# Designing an antibody against a TfoX N-terminal domain

The target is a TfoX N-terminal domain-containing protein from Micrococcales.

Target sequence: MTEPDPAELFEDVVEALTAQGARSGRMMGRPMLSIGGRMLACLDDGVLGVRLGAGSAEHTAALALPDSALFSPGRSRRQFRDWVALAPTAGEHWVPYAEAALRRLTA

Starting antibody Fv: VH: QVQLLESGAVLARPGTSVKISCKASGFDITDYQMHWVKQRPGQGLEWIGGNLLEFEIKMYDPKFQGRVTITADTSTSTVFMELSSLRSEDTAVYYCARGYGSFPFYWGQGTLVTVSS VL: DIQMTQSPSSLSASVGDRVTITCKASQDIYNQVSWYQQKPEKAPKSLIYYGDDLYDGVPSRFSGSGSGTDYTLTISSLQPEDFATYYCLQAQSAPQTFGGGTKVEIK

Folding the sequences together gives this model.
């Protein structure tokens, strides 16, 4: 095993966040989590996109993780400022940052 | 107040194209999935496709692939659906809807497209 | 594609009756199902999402249940305003697919 399985990592995120009122579903074929109908996290091509909000401390901290970047799903070159992509090599951070996104949307 | 206002009814010839608008108010169209749904007279509901503008992602039911294009203009909060190469079976009401999670949830009033020779 | 088989296609009922409408998916859909009410020449109205979550403002006489492939909408005591056509929708995979509809008519 050279790298954590993104699907297994995402299952941990789903379990933790649905216990807190989030709902799992799909956004145009991609596994996603939402709260109150708003998307907070999305699994795309093996990375976890989390909606942390540009300018937040969590956004800054998440971008400092190895192999992280602004989330750029699909075939677009565009990066989405409020969203951070977390790599599977940072899998221990997936749940904490998804929980931060949840708190941000429910505050 | 969430509101979706669709463009007016269209009478079209076979082989032409139609472009329907769906103007949103009360929310940011980049935050939600937007859906398009077809209903032929006296028939059931049929999902056509949708988009998530935040990520520039679009999906279409394969039976509409190649004839349907979904676009948006965020400066006017408007989503568009264009259907090309019109046929008589395209006569239908076309609904736009804003999502709640994955599900179509808030609905426009519908746009009647009539295709006749 | 996931097929949704909705039954019955129509039914006649009296005010106060208990009405049950079912949808059967061609594969497991993990409660990724919603229910809609539609009256003639009107847009659909959303009733239930995630299998059993009732939208705010929908009367409590509406309920959803089910798991796996089998899902049910129940109206516990039919009211005059409930005569309409009802649809299920699966959102587990794209393309999303509706059931064929159930027309509820006055007896």
């Amino acid at each position: 095993m050279t790298e954590p399985d993104p699907a297994e990592l995402f299952e941990d995120v789903v379990e933790a966040l649905t216990a807190q009122g989030a709902r799992s579903g799909r956004m145009m074929g991609r596994p996603m989590l939402s709260i109150g109908g708003r998307m907070l996290a999305c699994l795309d091509d093996g990375v976890l996109g989390v909606r942390l909000g540009a300018g937040s401390a969590e956004h800054t901290a998440a971008l400092a993780l190895p192999d992280s970047a602004l989330f750029s799903p699909g075939r677009s070159r565009r990066q989405f400022r409020d969203w951070v992509a977390l790599a599977p090599t940072a899998g221990e951070h997936w749940v904490p940052y998804a929980e931060a996104a949840l708190r941000r949307l429910t505050a | 107040q969430v509101q979706l206002l669709e463009s007016g009814a269209v009478l079209a010839r076979p082989g032409t194209s139609v472009k329907i608008s769906c103007k949103a108010s009360g929310f940011d169209i980049t935050d939600y999935q937007m859906h398009w749904v077809k209903q032929r007279p006296g028939q059931g509901l049929e999902w056509i496709g949708g988009n998530l503008l935040e990520f520039e992602i679009k999906m279409y039911d394969p039976k509409f692939q190649g004839r349907v294009t979904i676009t948006a203009d965020t400066s006017t909060s408007t989503v568009f659906m264009e259907l090309s190469s019109l046929r008589s079976e395209d006569t239908a009401v076309y609904y736009c809807a804003r999502g709640y999670g994955s599900f179509p949830f808030y609905w426009g009033q519908g746009t009647l497209v009539t295709v006749s020779s | 594609d996931i097929q949704m088989t909705q039954s019955p296609s129509s039914l006649s009922a009296s005010v106060g009756d208990r009405v049950t409408i079912t949808c059967k998916a061609s594969q497991d859909i993990y409660n990724q199902v919603s229910w809609y009410q539609q009256k003639p020449e009107k847009a659909p109205k959303s009733l239930i999402y995630y299998g059993d979550d009732l939208y705010d403002g929908v009367p409590s006489r509406f309920s959803g249940s089910g798991s796996g492939t089998d899902y049910t909408l129940t109206i516990s005591s039919l009211q005059p305003e409930d005569f309409a056509t009802y649809y299920c929708l699966q959102a587990q995979s794209a393309p999303q697919t509706f059931g064929g509809g159930t027309k509820v008519e006055i007896k």

All structures and binding changes here are computed predictions, not measurements.

## Around CDR-H1 and CDR-H2

The first variant is H:D31G/H:F55E/L:Y50R (H: and L: mark the sequentially numbered heavy and light chains; target residues have no prefix). The starting antibody cannot be placed reliably on the target, so its contacts are unknown. Should we expect these mutations to boost binding? No, expect a decline. The variant's placement is also uncertain, and no single mutation can be blamed.

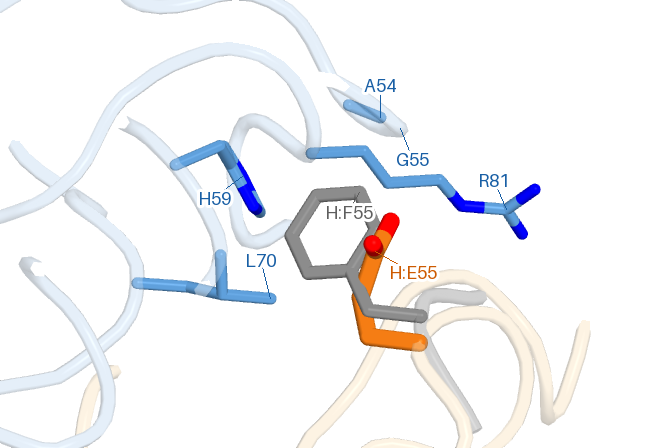
H:F55E near target A54, H59, L70 and R81, with the old binder laid onto the new pose, the old side chain gray, the new one orange and target residues blue. The close-ups each come from a single predicted structure, whose polar contacts are dashed; a bond that most other predictions lack is treated as absent in the text.

H:G50S adds a small polar side chain in CDR-H2, where the glycine's contacts are unknown. Would one anticipate lower predicted affinity than with the running best, still the starting design? Yes, weaker binding is predicted. No dependable pose emerges to explain why.

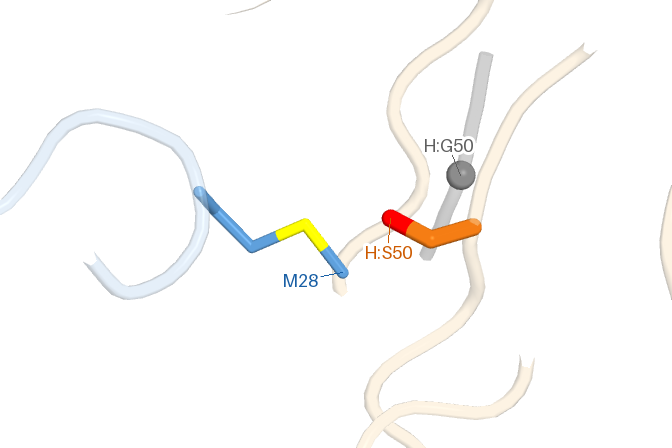
H:G50S beside target M28.

H:Q33L replaces a CDR-H1 glutamine, also without known partners, with a hydrophobic residue. What does this do to predicted affinity? It lowers it. The polar amide may be useful, but the pose remains too uncertain to tell.

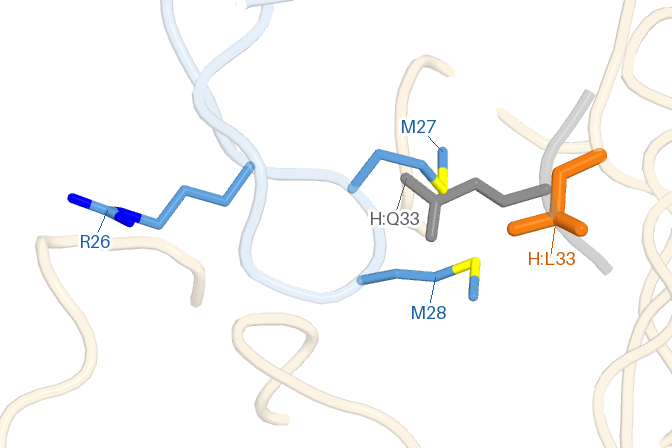
H:Q33L with target R26, M27 and M28.

H:K58T exchanges a long, positive CDR-H2 side chain of unknown role for a short, neutral one. Is the predicted effect enhancing, neutral or detrimental? Enhancing, and this variant becomes the running best. The antibody now has a credible pose, yet H:T58 makes no consistent contact with the target. The benefit is probably indirect, perhaps from removing a charge or from threonine's preference for an extended backbone.

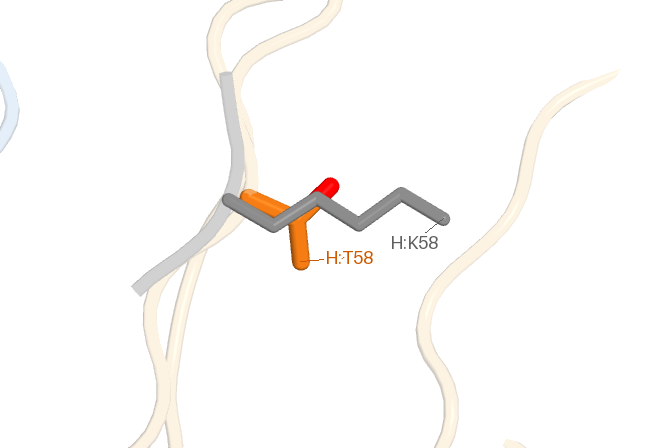
H:K58T, with no target residue near enough to draw.

H:M59F puts an aromatic ring in place of a CDR-H2 methionine that rests against target M28. Should we expect a boost in binding? No, expect a steep decline. The pose is no longer well defined. Methionine can bend around a neighbour, and a rigid ring plausibly cannot fit the same space.

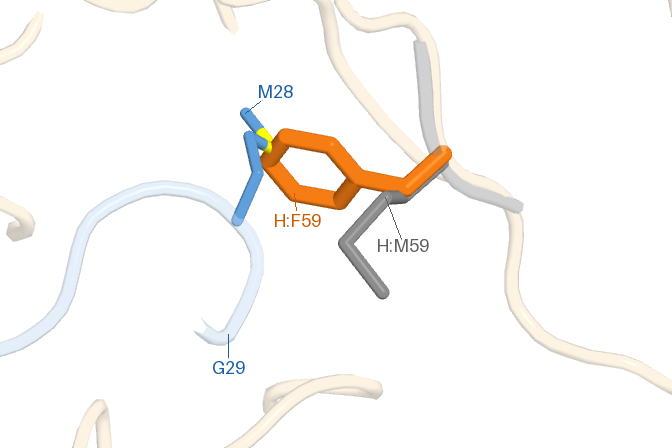
H:M59F near target M28 and G29, with the variant laid onto the earlier design's pose.

## CDR-H3 and the base of CDR-H2

H:Y100F removes the hydroxyl from a CDR-H3 tyrosine lying against target G36 and G37. Would this variant be expected to bind less well than the running best? No, comparable binding is expected, and the mutation is not adopted. Phenylalanine covers the same glycines. Glycine leaves the backbone exposed to a flat ring, so the ring seems to matter more than its hydroxyl.

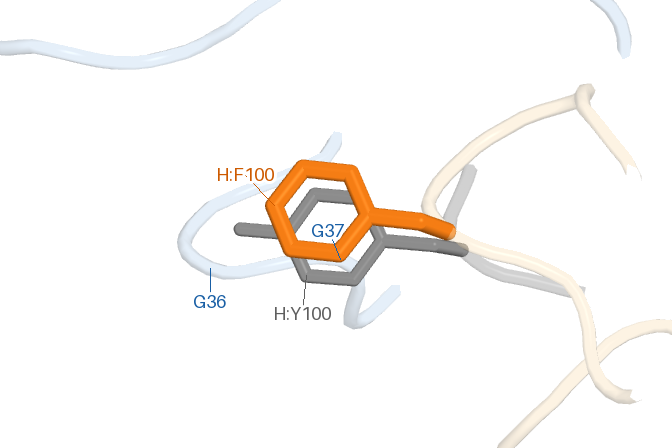
H:Y100F with target G36 and G37.

H:G50L places a branched side chain where glycine only grazes target M28. What happens to predicted affinity? It falls sharply, and the antibody loses its reliable placement. Since serine also fared poorly here, the position probably has little spare room or needs glycine's backbone freedom.

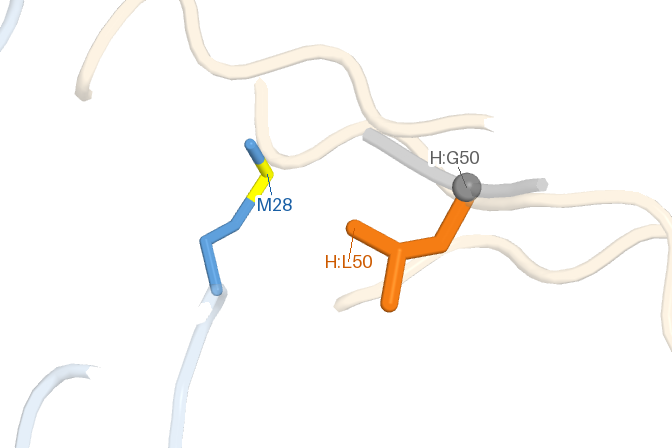
H:G50L beside target M28.

In H:Y32W/H:N51T/L:Y50R, the outgoing H:Y32 lies against target G37 and R38, H:N51 brushes M28, and L:Y50 leans on R23. How would you classify the predicted effect: enhancing, neutral or detrimental? Detrimental, with no trustworthy pose. An arginine near R23 could be repelled, and tryptophan could be too bulky, but these effects cannot be separated.

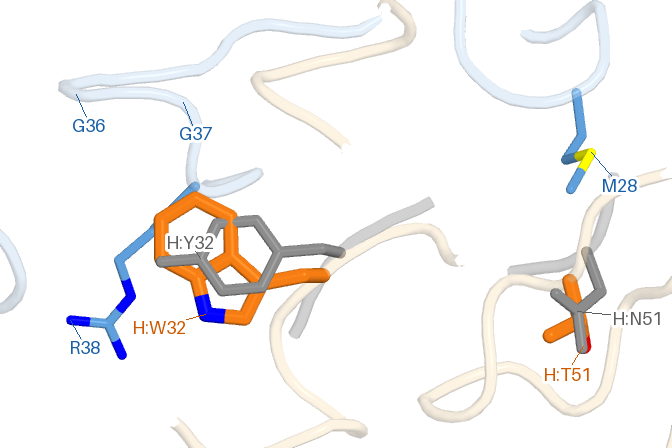
H:Y32W and H:N51T with target M28, G36, G37 and R38.

## The light chain and CDR-H3

L:Y50F takes just the hydroxyl from the CDR-L2 tyrosine that leans on target R23. Should we expect tighter binding? No, expect a decline. The ring still meets R23, and the residue's backbone hydrogen bonds to it, while H:E56 loses contact with F80. The local contacts do not explain the decline, though the hydroxyl appears to be useful.

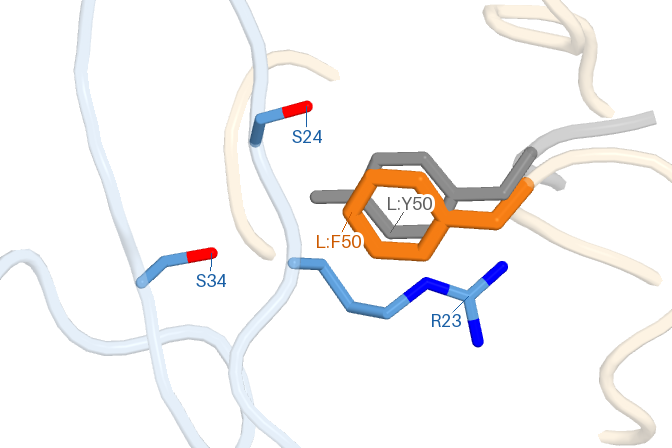
L:Y50F with target R23, S24 and S34.

L:A91V enlarges a CDR-L3 alanine that scarcely reaches target R26. Would one anticipate a loss of predicted affinity relative to the running best? No, similar binding is predicted, and the running best keeps alanine. Valine's contact with R26 is just as marginal. Elsewhere, packing is lost between H:Y32 and G37, H:E54 and W83, and H:E56 and F80, apparently at little net cost.

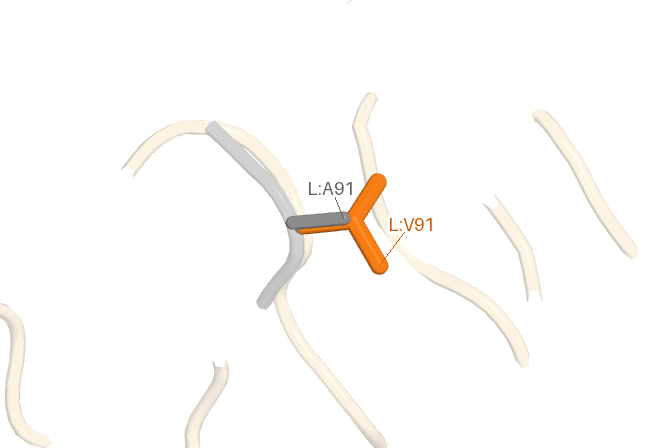
L:A91V, with no target residue near enough to draw.

Next comes H:G101H/L:Q32L/L:S93G. H:G101 skims target M27, M32, S34 and G37, L:Q32 hydrogen bonds to the backbone of S24, and L:S93 has no lasting target contact. What does the combination do to predicted affinity? It raises it, and all three mutations join the running best.

H:H101 nestles against R23, S34, I35 and G37, hydrogen bonding to S34 and the G37 backbone. L:L32 rests on G25, while L:G93 stays out of contact. Elsewhere, H:F55 and H:I57 reach M27 and L:Y50 bonds to the S24 backbone, although H:Y32 leaves G37, H:L52 leaves M39 and H:F55 leaves C42. Histidine plausibly helps by filling space with a ring that can hydrogen bond, but its contribution is not isolated.

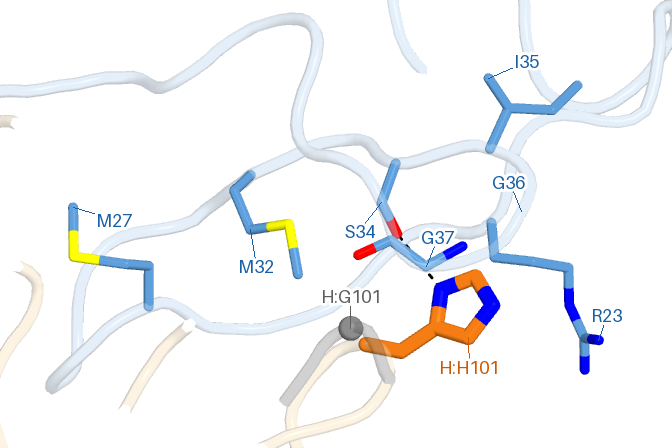
H:G101H among target R23, M27, M32, S34, I35 and G37.

L:Y50K replaces the tyrosine that now both lies against target R23 and bonds to the S24 backbone. Is the predicted effect enhancing, neutral or detrimental? Detrimental. Lysine bonds to the backbone and side chain of S24 but gives up the R23 packing. Hydrogen bonds from H:E56 to S76 and from H:H101 to G37 also disappear. Together with the phenylalanine result, this suggests that the site prefers an uncharged ring with a polar tip.

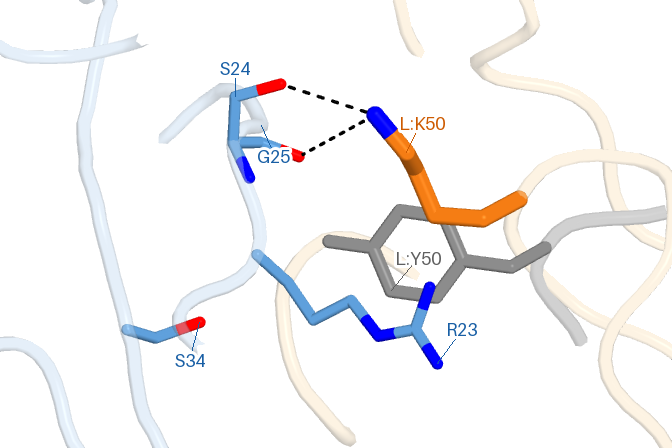
L:Y50K with target R23, S24, G25 and S34.

## The heavy chain near target W83

H:E54D/H:H101Y/H:S102K alters a set of hydrogen-bonding residues. H:E54 touches and bonds to target W83, H:H101 bonds to S34 and G37, and H:S102 bonds to the R26 backbone. Should we expect a boost in binding? No, expect a large drop, with no convincing pose. Aspartate may be too short, tyrosine too large, or lysine unwelcome near R26; any of these could contribute.

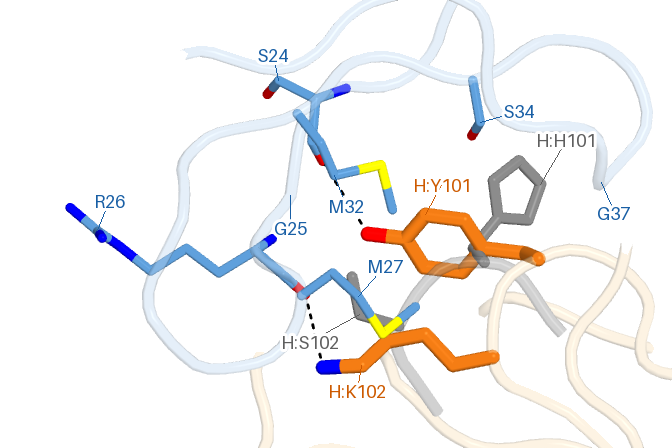
H:H101Y and H:S102K with target S24, R26, M27, M32, S34 and G37.

H:E54M changes only that glutamate beside target W83. Would this variant be expected to hold the target less tightly than the running best? No, better binding is expected, and the mutation is carried forward.

Methionine settles among F71, P73, F80 and W83, and the pose shifts. H:L52 gains contact with M28 and M39, H:F55 moves from M27 to R30, and H:Q33 loses its M27 contact and its bond to the R26 backbone. This largely aromatic patch probably suits a flexible, nonpolar side chain better than a charge that is costly to bury, even at the price of a hydrogen bond.

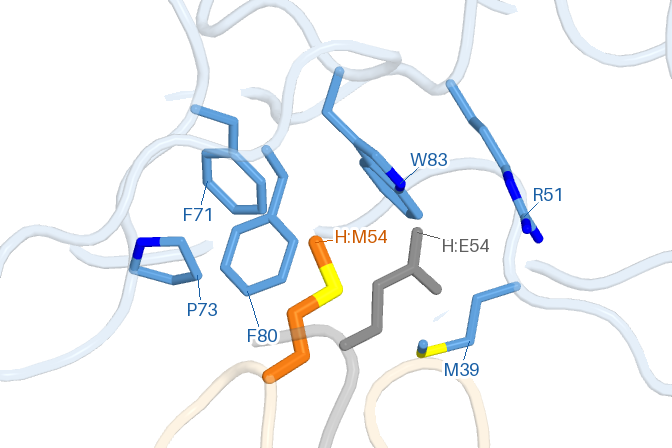
H:E54M among target M39, R51, F71, P73, F80 and W83.

## CDR-H1, CDR-H3 and the light-chain loops

Consider H:D31E/H:Y32F/H:Y100F/L:L32F. H:D31 forms a salt bridge with target R51, H:Y32 only brushes G37, R38 and M39, H:Y100 covers G36 and G37, and L:L32 rests on G25. What do these mutations do to predicted affinity? They raise it, and all four enter the running best.

H:E31 keeps the salt bridge and also lies along R51, though it comes near the like charge of D82. H:F32 presses against R38, H:F100 still covers the glycines, and L:F32 only grazes S24 and G25. In addition, H:T30 meets F80, H:M54 meets M39, and H:S102 bonds to the R26 backbone again. Closer CDR-H1 packing is a plausible cause, since H:Y100F alone was neutral earlier, but the credit belongs to the group.

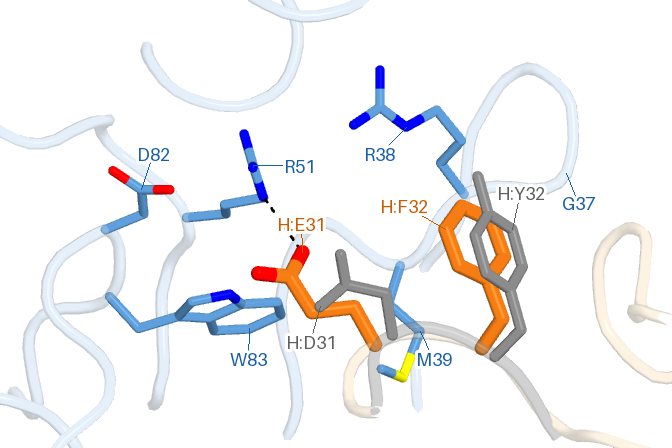
H:D31E and H:Y32F with target G37, R38, M39, R51, D82 and W83.

L:G51A adds a methyl group at a CDR-L2 position with no persistent target contact. Would you class the predicted effect as enhancing, neutral or detrimental? Neutral, so glycine stays. Alanine does not engage the target either, which probably explains the indifference, although H:L52 loses its contact with M39.

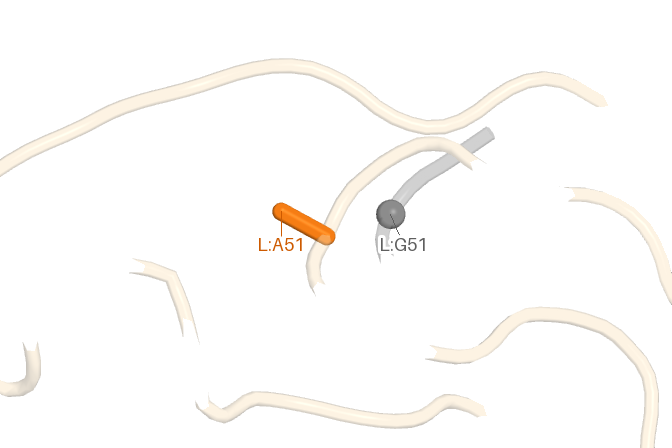
L:G51A, with no target residue near enough to draw.

In H:T30P/H:Q33I/H:F100Y/H:S102Y, the outgoing H:T30 touches target F80, H:Q33 touches M28, H:F100 covers G36 and G37, and H:S102 bonds to the R26 backbone. Should we expect stronger binding? No, expect a decline.

H:P30 and H:Y100 keep the same partners, H:I33 meets M27 as well as M28, and H:Y102 lies against R26 and M27 without serine's hydrogen bond. H:H101 gains contact with I35 and a bond to the G37 backbone, while H:M54 loses F71. The added packing may not repay these losses. Leucine also fared poorly in place of H:Q33, which makes isoleucine another suspect.

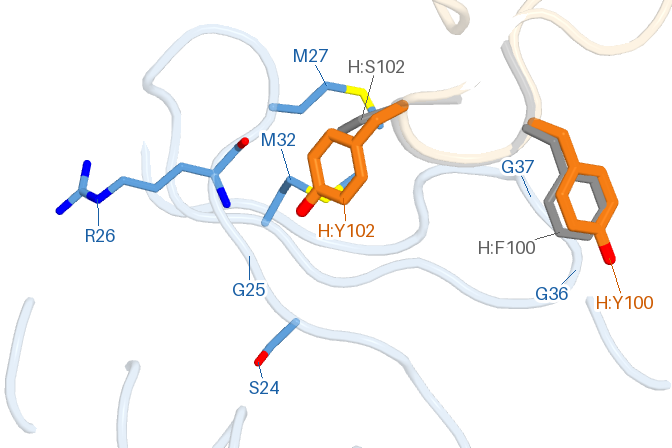
H:S102Y and H:F100Y with target S24, R26, M27, M32, G36 and G37.

## The whole interface

The best design overall is the H:D31E/H:Y32F/H:Y100F/L:L32F variant, which also inherits H:E54M, H:K58T, H:G101H and L:S93G. It has a confidently modelled interface and is predicted to bind far better than the starting antibody.

Final sequence: VH: QVQLLESGAVLARPGTSVKISCKASGFDITEFQMHWVKQRPGQGLEWIGGNLLMFEITMYDPKFQGRVTITADTSTSTVFMELSSLRSEDTAVYYCARGFHSFPFYWGQGTLVTVSS VL: DIQMTQSPSSLSASVGDRVTITCKASQDIYNFVSWYQQKPEKAPKSLIYYGDDLYDGVPSRFSGSGSGTDYTLTISSLQPEDFATYYCLQAQGAPQTFGGGTKVEIK

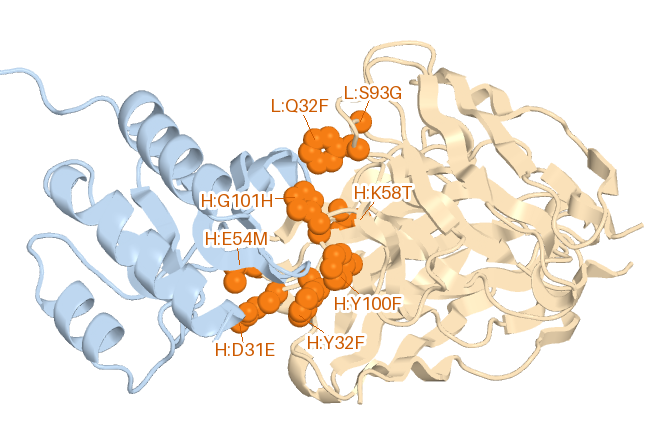
The final complex, with the target pale blue, the binder pale orange and the side chains that differ from the start as orange spheres.

The predictions favor an interface carried mainly by the heavy chain, with a hydrophobic CDR-H2. A flexible, nonpolar H:M54 fits against target M39, F71, F80 and W83, and the ring of H:F55 lies among R30, M32, C42, D44, F71 and P73. H:L52, H:I57 and H:M59 gather around M28, joined by H:Q33. Threonine is favored over lysine at H:58, apparently indirectly.

Around this core, the modelled interface uses rings to cover glycines and arginines: phenylalanine or tyrosine at H:100 on G36 and G37, H:F32 on R38, and specifically tyrosine at L:50 on R23. Acidic H:E31 and L:D53 pair with R51 and R23, respectively. Polar residues supply hydrogen bonds, from H:E56 to R75 and S76, from H:H101 to S34 and G37, and from the small H:S102 to the R26 backbone.

The predictions disfavor enlarging H:G50, placing a rigid ring at H:59, making H:Q33 a branched hydrophobic residue, and replacing L:Y50 with phenylalanine or a positive residue. Larger side chains at H:101 and H:102 also look risky, although that evidence comes only from combined mutations.